# Nanobody variants against a Delftia HNH endonuclease

Target, an HNH endonuclease from Delftia (possibly a single domain): MNEEIERLRTALDYDPETGLLRWTKSMVGKKRRGDIAGSREKAGYRKLICFGKTYFVHRVAWMLHYGEPPPKIIDHINGVRDDNRIANLRGCTDSQNNMNRRPRRSGHGLKGVTNLPDGRFMAHVTKEGRSYYGGYFHTREAAARAYDFLAITHFGEFARLNFPDQRPTGHKES

Starting nanobody, numbered sequentially like the target rather than by an antibody scheme: EVQLVESGGGVVQPGGSLRLSCVASRIIVSSTNMAWYRQTPGNQRDWLATINTSGRLRYADSVKGRFTVSRDNAKNTVYLQMNSLRPEDTALYYCRDDSSGYWGQGTLVTVSS

Here is the predicted structure of the unmutated complex.
Amino acid sequence: MNEEIERLRTALDYDPETGLLRWTKSMVGKKRRGDIAGSREKAGYRKLICFGKTYFVHRVAWMLHYGEPPPKIIDHINGVRDDNRIANLRGCTDSQNNMNRRPRRSGHGLKGVTNLPDGRFMAHVTKEGRSYYGGYFHTREAAARAYDFLAITHFGEFARLNFPDQRPTGHKES
Amino acid sequence: EVQLVESGGGVVQPGGSLRLSCVASRIIVSSTNMAWYRQTPGNQRDWLATINTSGRLRYADSVKGRFTVSRDNAKNTVYLQMNSLRPEDTALYYCRDDSSGYWGQGTLVTVSS
Repeated sequence: MNEEIERLRTALDYDPETGLLRWTKSMVGKKRRGDIAGSREKAGYRKLICFGKTYFVHRVAWMLHYGEPPPKIIDHINGVRDDNRIANLRGCTDSQNNMNRRPRRSGHGLKGVTNLPDGRFMAHVTKEGRSYYGGYFHTREAAARAYDFLAITHFGEFARLNFPDQRPTGHKES
Repeated sequence: EVQLVESGGGVVQPGGSLRLSCVASRIIVSSTNMAWYRQTPGNQRDWLATINTSGRLRYADSVKGRFTVSRDNAKNTVYLQMNSLRPEDTALYYCRDDSSGYWGQGTLVTVSS
């Protein structure tokens, strides 16, 4: 356990579900207990100054969440650099990091998504002539993720997904 | 190559219990940060629980008090005990080696009457 990590715990709290750091006590300046710590810098990361040192928020999040020094590289899975929810962070080797630096999927044509007249999006899958509905969503991406869930439910490991990074090598349903 | 195999999913009534297992190979579960996540339709994967290398536990507020993560080092297995299940717990449940980013394949839990 790093003395630095324990010192950071005295001033900051990390919420893994929102990705936010908050001050646990009032600090010098305009840093009040409960306020969100850190600010977005030009490259999209969040940074903060605590105890005279500058930190990336995602690296502090790792330290507070796991109680361990962060790995050399922490990757933002969805490519959004200020989205520091624990589910969006992963530790990487240099080899894994190269694989994950591909550009985001940019294409139109998400599977199982129907545009509705009211501007919403409907998720559906067809299996053996039957349609299974996954609900209605405000974004195409949300509907596409719902399709992926339905597709896995109905087709298992052979499902063709909109976001294949959700189907690790060797995936199986029992 | 790291492999994580989840099992124990199924259909259960509200208020019921399930125990999920995550058997790891090519990593030692006590030497890495292991975690459970779930994914509902239309949403990103949500973090549920973590067991770090020293055995320190953390839980999402939505499951605290109902779910318990544990580790059996002799079997190289991480468990998620789920009690007092609710319909909103219906999801694909994943285990992940958070330190390296490897996911399991997921196991489906359905909570319905």

All structures and outcomes here are computed predictions, not measurements.

## 1. Binder positions 56 and 96

Arg56→Trp/Arg96→Leu is expected to reduce affinity sharply relative to the starting design, our first reference. No reliable pose emerges. In the reference, CDR2's Arg56 hydrogen-bonds to the backbone of target His65, while CDR3's Arg96 bonds to the backbone of target Ile86 and Leu89. Leucine's side chain cannot donate such bonds, though either replacement could be responsible.

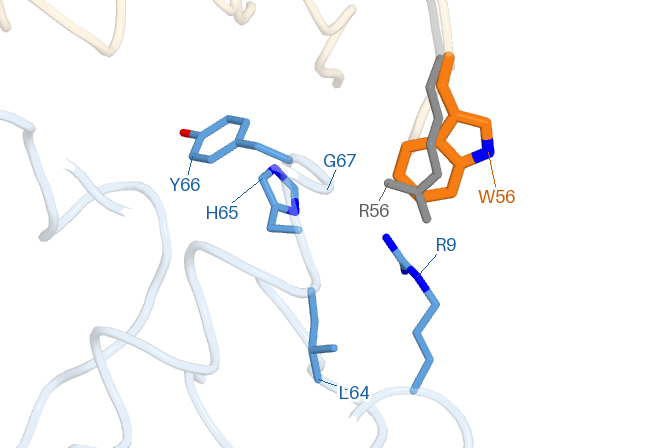
Arg56→Trp overlaid on the reference pose near target Arg9, His65 and Tyr66, with the old side chain gray, the new one orange and target residues blue. These views use one predicted model apiece and draw its polar contacts as dashes; some don't hold up in repeat predictions, and the text doesn't count them.

## 2. Binder positions 50, 53 and 102

With Thr50→Ile/Thr53→Leu/Tyr102→Leu, predicted affinity decreases steeply and the binder's placement becomes uncertain. The reference's CDR2 threonines hydrogen-bond to target His65 and Glu68 respectively, and CDR3's Tyr102 rests against target Gln96. Two hydroxyls and an aromatic ring go at once, so their contributions cannot be separated.

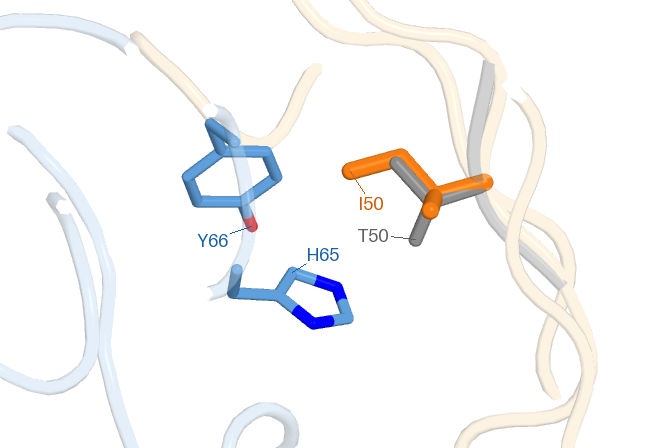
Thr50→Ile overlaid on the reference pose beside target His65 and Tyr66.

## 3. Binder positions 33, 58 and 99

Asn33→Val/Arg58→Asn/Ser99→Phe brings a large predicted loss, with no dependable pose. CDR1's Asn33 ordinarily contacts target Tyr66 and Glu68, and CDR2's Arg58 reaches target Tyr14, Pro16 and His65. Asparagine may be too short for that span, or phenylalanine too bulky where CDR3's Ser99 only grazes the target.

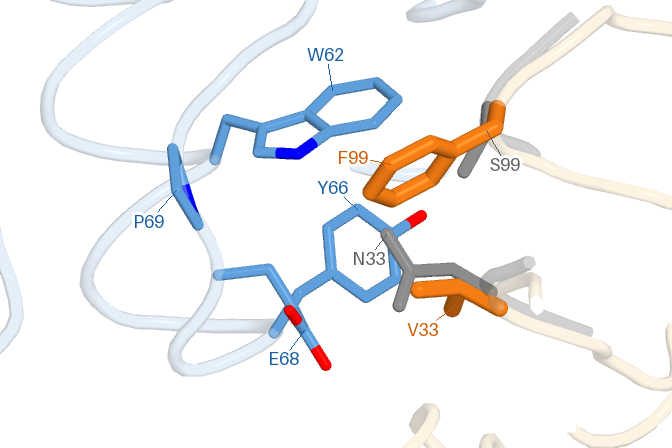
Ser99→Phe and Asn33→Val with target Trp62, Tyr66 and Glu68.

## 4. Binder position 100

Ser100→Pro is expected to enhance affinity and becomes the reference. The serine's backbone hydrogen bond to target Gln96 disappears, and proline merely brushes target Arg90 and Gly91. The pose shifts, however: binder Ser99 settles against target Gly91, while binder Asp98 gains packing on target Trp62 and loses its hydrogen bond to Tyr66. The benefit probably comes from reseating CDR3 rather than from proline's own contacts.

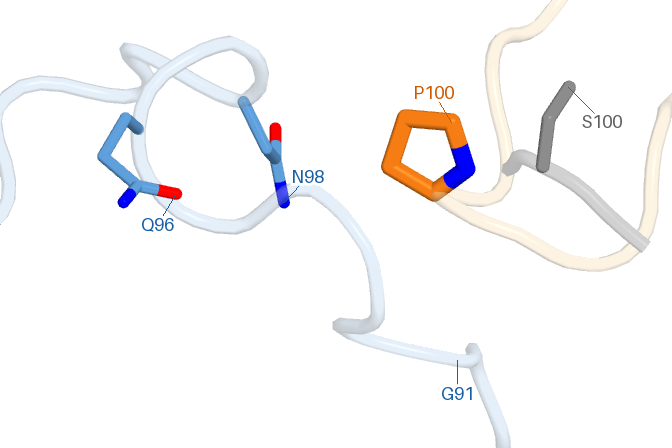
Ser100→Pro with target Gly91, Gln96 and Asn98.

## 5. Binder positions 56, 96 and 100

Arg56→Ser/Arg96→Tyr/Pro100→Arg leaves predicted affinity about unchanged, so the reference stays. The binder adopts a different pose. Ser56 has no stable contact, and Tyr96 skims target Arg102 and Pro103 instead of making arginine's backbone bonds. Arg100 lies against target Trp62 and Tyr66 and forms a salt bridge with Glu68, which may offset those lost bonds.

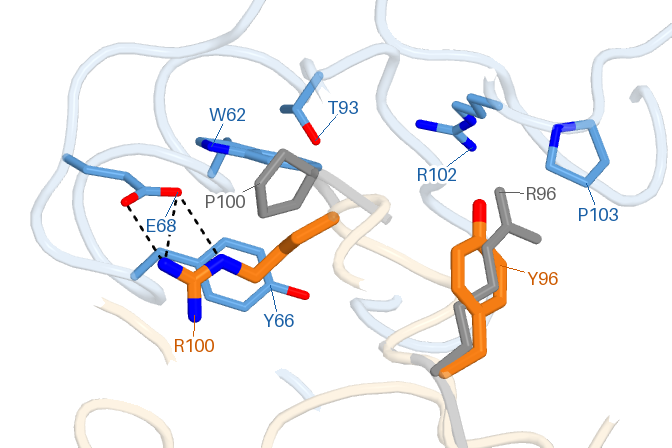
Pro100→Arg and Arg96→Tyr with target Trp62, Tyr66, Glu68, Arg102 and Pro103, the old binder overlaid on the new pose.

## 6. Binder positions 33 and 99

The modelled interaction gets much weaker with Asn33→Gln/Ser99→Asn, and no trustworthy pose remains. Both replacements stay polar but add length where the reference already touches target Tyr66 and Gly91, respectively. Crowding is a possible cause.

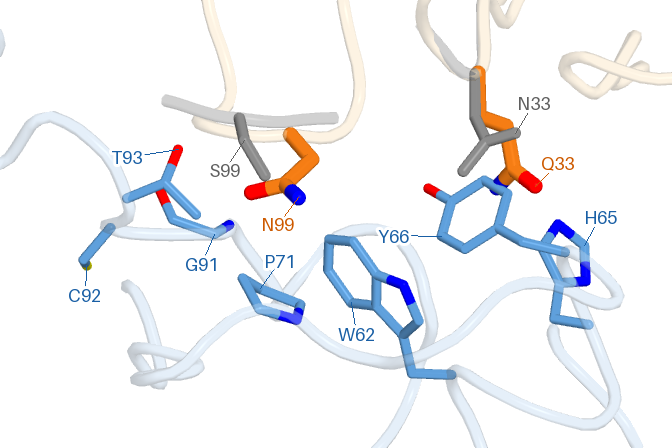
Ser99→Asn and Asn33→Gln overlaid on the reference pose near target Tyr66 and Gly91.

## 7. Binder positions 96, 99 and 101

Arg96→Lys/Ser99→Tyr/Gly101→Ala is computed to be strongly unfavorable, leaving the pose unresolved. Lysine keeps the charge but lacks the branched guanidinium suited to bonding with both target Ile86 and Leu89. The other replacements enlarge CDR3 beside target Gly91 and Arg90, so the charge-preserving change cannot be judged alone.

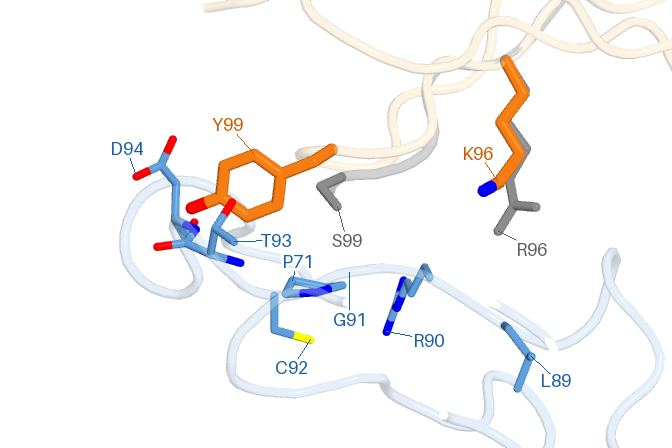
Arg96→Lys and Ser99→Tyr overlaid on the reference pose along target Leu89, Arg90 and Gly91.

## 8. Binder positions 33, 53 and 101

For Asn33→Phe/Thr53→Trp/Gly101→Tyr, predicted affinity decreases greatly. Three aromatic side chains replace small residues next to target Tyr66, Glu68 and Arg90, and Thr53's hydroxyl is lost. The rings may not fit, although without a credible pose no particular clash can be identified.

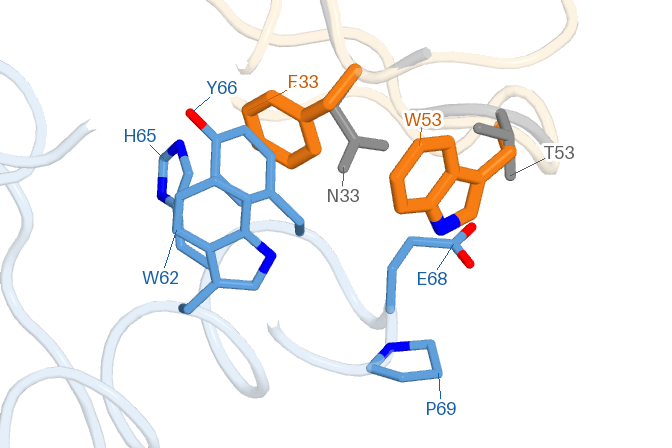
Thr53→Trp and Asn33→Phe overlaid on the reference pose near target Trp62, Tyr66 and Glu68.

## 9. Binder positions 53 and 101

Thr53→Lys/Gly101→Gln gives a heavy predicted loss and no settled pose. Lysine could in principle pair with target Glu68, but it may not reproduce threonine's short-range hydrogen bond and packing. Alternatively, replacing glycine near target Arg90 may restrict CDR3's backbone.

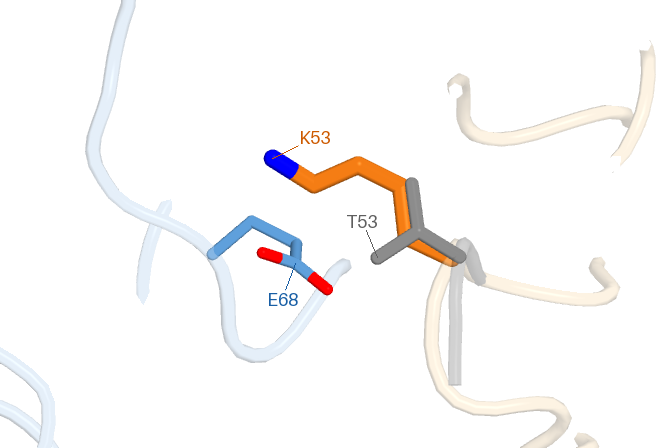
Thr53→Lys overlaid on the reference pose beside target Glu68.

## 10. Binder positions 53, 56 and 98

Thr53→Ser/Arg56→Ser/Asp98→Glu is expected to reduce affinity substantially, and the binder cannot be placed reliably. Ser53 keeps a hydroxyl for target Glu68 but loses a methyl, while Ser56 removes a positive charge near target Arg9. Glu98 lengthens a side chain that fits against target Trp62 and Tyr66. Two of these changes are conservative, suggesting that shape may matter as much as chemical class.

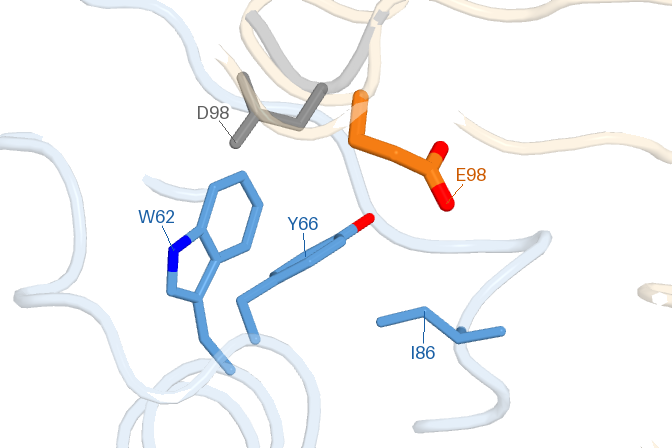
Asp98→Glu overlaid on the reference pose near target Trp62, Tyr66 and Ile86.

## 11. Binder position 50

Thr50→Ala alone makes the modelled interaction far weaker, with no convincing pose. Threonine hydrogen-bonds to target His65 and presses against both His65 and Tyr66. Alanine removes the hydroxyl and the branched shape together, plausibly leaving a gap against these rings.

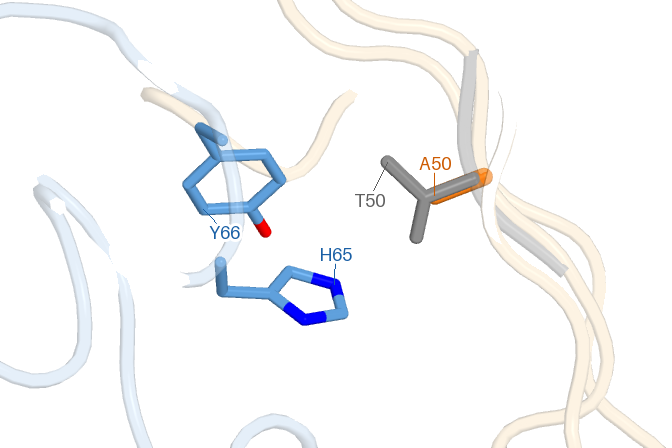
Thr50→Ala overlaid on the reference pose beside target His65 and Tyr66.

## 12. Binder position 96

Arg96→Val is computed to be highly unfavorable, and the pose is no longer well defined. Short, nonpolar valine cannot supply arginine's hydrogen bonds to the backbone of target Ile86 and Leu89. This isolated replacement suggests that those bonds anchor the reference pose; variant 5 manages without them, but in another arrangement.

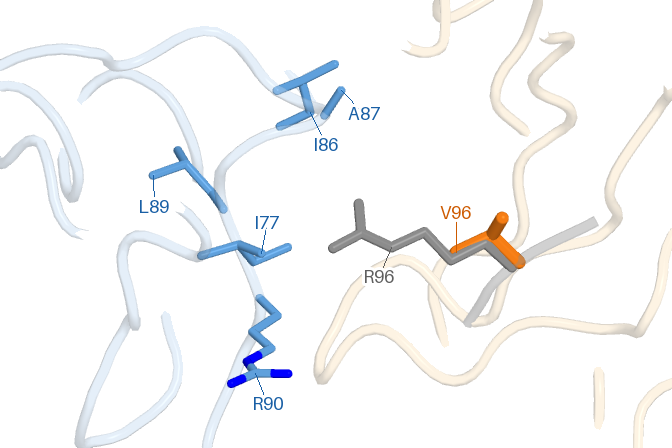
Arg96→Val overlaid on the reference pose near target Ile86, Ala87 and Leu89.

## 13. Binder positions 96 and 99

Predicted affinity decreases markedly with Arg96→Asp/Ser99→Thr, which yields no reliable pose. Aspartate presents a negative charge where arginine donates hydrogen bonds to the backbone of target Ile86 and Leu89. That could suffice to explain the loss, leaving the effect of the extra methyl beside target Gly91 unknown.

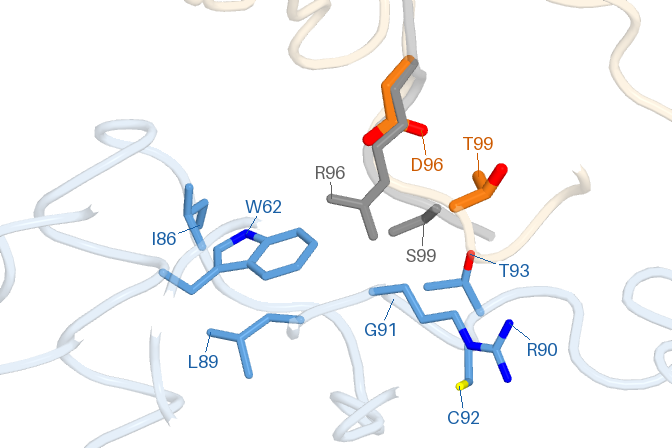
Arg96→Asp and Ser99→Thr overlaid on the reference pose near target Ile86, Leu89 and Gly91.

## 14. Binder positions 28, 50 and 100

Ile28→Thr/Thr50→Val/Pro100→Tyr produces a predicted gain and is carried forward as the reference. CDR1's position 28 has no lasting contact before or after, and Tyr100 only brushes target Arg90, Gly91 and Thr93. Val50 loses the contacts with target His65 but still packs against Tyr66. Compared with alanine, this suggests that a threonine-sized side chain matters more than the hydroxyl.

The pose also shifts. Binder Asp98 regains its bond to target Tyr66 but leaves Trp62, and binder Arg58 trades contacts with target Tyr14 and Pro16 for a bond to His65's backbone. Binder Asp46 approaches the like-charged target Glu17. These contacts do not clearly explain the gain.

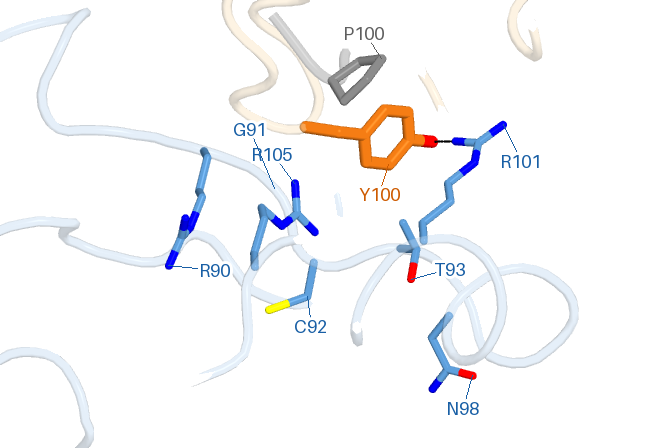
Pro100→Tyr with target Arg90, Gly91 and Thr93.

## 15. Binder positions 33 and 58

Asn33→Ile/Arg58→Lys makes the modelled interaction stronger and becomes the reference. Ile33 gives up a hydrogen bond to target Glu68 but packs against Trp62, Tyr66 and Glu68, a partly aromatic surface suited to a nonpolar side chain. Lys58 bonds to the backbone of target Leu64 instead of His65 and avoids arginine's close approach to the positive target Arg9. Binder framework residues Gln44 and Asp46 also gain contacts with target Glu17. Improved packing and reduced repulsion are both plausible, but neither replacement is tested alone.

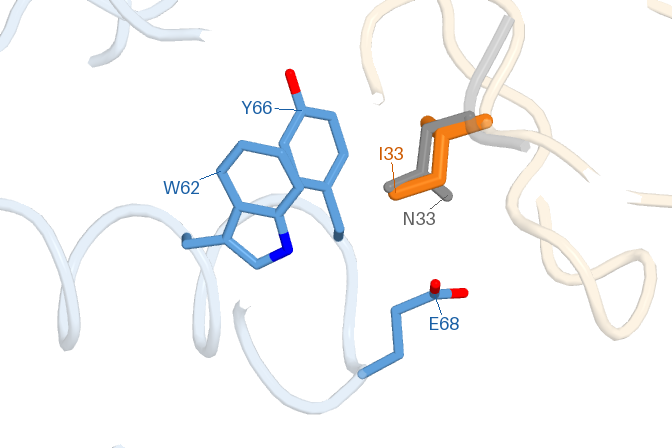
Asn33→Ile with target Trp62, Tyr66 and Glu68.

## 16. Binder positions 98 and 100

Asp98→Tyr/Tyr100→Asp incurs a large predicted loss, with no dependable pose, and is not kept. Asp98 both touches and hydrogen-bonds to target Tyr66, an arrangement a bulky ring may disrupt. Tyr100 makes only glancing contact with target Arg90 and Gly91, so position 98 is the likelier, though unproven, cause.

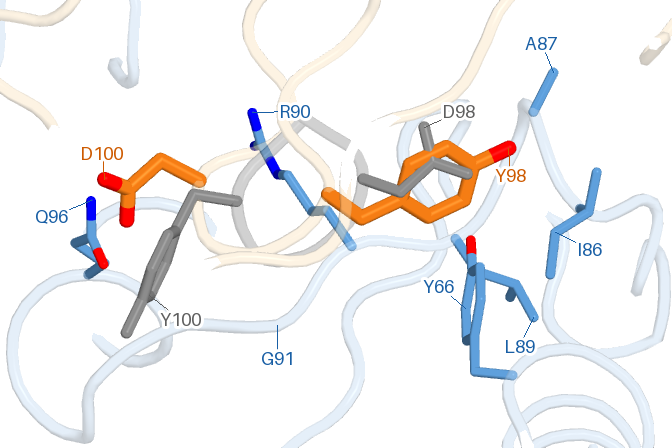
Asp98→Tyr and Tyr100→Asp overlaid on the reference pose near target Tyr66, Arg90 and Gly91.

## The resulting design

Variant 15 is the best overall, with a confidently modelled interface and a large predicted gain over the start. It carries Ile28→Thr/Asn33→Ile/Thr50→Val/Arg58→Lys/Ser100→Tyr.

Final sequence: EVQLVESGGGVVQPGGSLRLSCVASRITVSSTIMAWYRQTPGNQRDWLAVINTSGRLKYADSVKGRFTVSRDNAKNTVYLQMNSLRPEDTALYYCRDDSYGYWGQGTLVTVSS

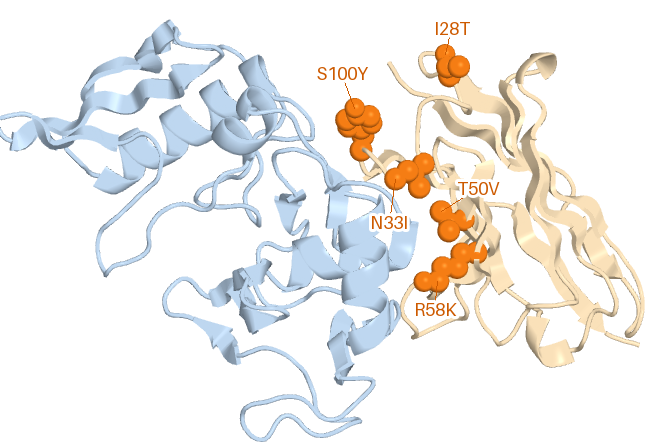
The final complex, with the target pale blue, the binder pale orange and side chains that differ from the start shown as orange spheres.

## What the predictions favor

The predictions favor close-fitting side chains around target Tyr66: nonpolar Ile33, branched Val50 and short, hydrogen-bonding Asp98. Binder Asn52 bonds to Tyr66's backbone, and Thr53 provides a small polar partner for target Glu68. Nearby, binder Lys58 bonds to the backbone of target Leu64, and Arg56 pairs with target Glu6 despite lying near Arg9.

The other apparent anchor is binder Arg96, whose long, hydrogen-bond-donating side chain reaches the backbone of target Ile86, Ala87 and Leu89. Binder Ser99 adds a backbone bond to target Gly91. Framework aromatics Tyr37, Trp47 and Trp103, never varied here, together cover target Pro16, His65, Ile86 and Ala87. Position 100 appears more permissive, accepting proline or tyrosine with little direct contact.

The clearest things to avoid are alanine at 50 and valine at 96, each a large predicted loss by itself. Every variant that replaces Thr53, Asp98, Ser99 or Gly101 is also computed to be strongly unfavorable, but always alongside other changes, so retaining those four is a precaution rather than an established requirement.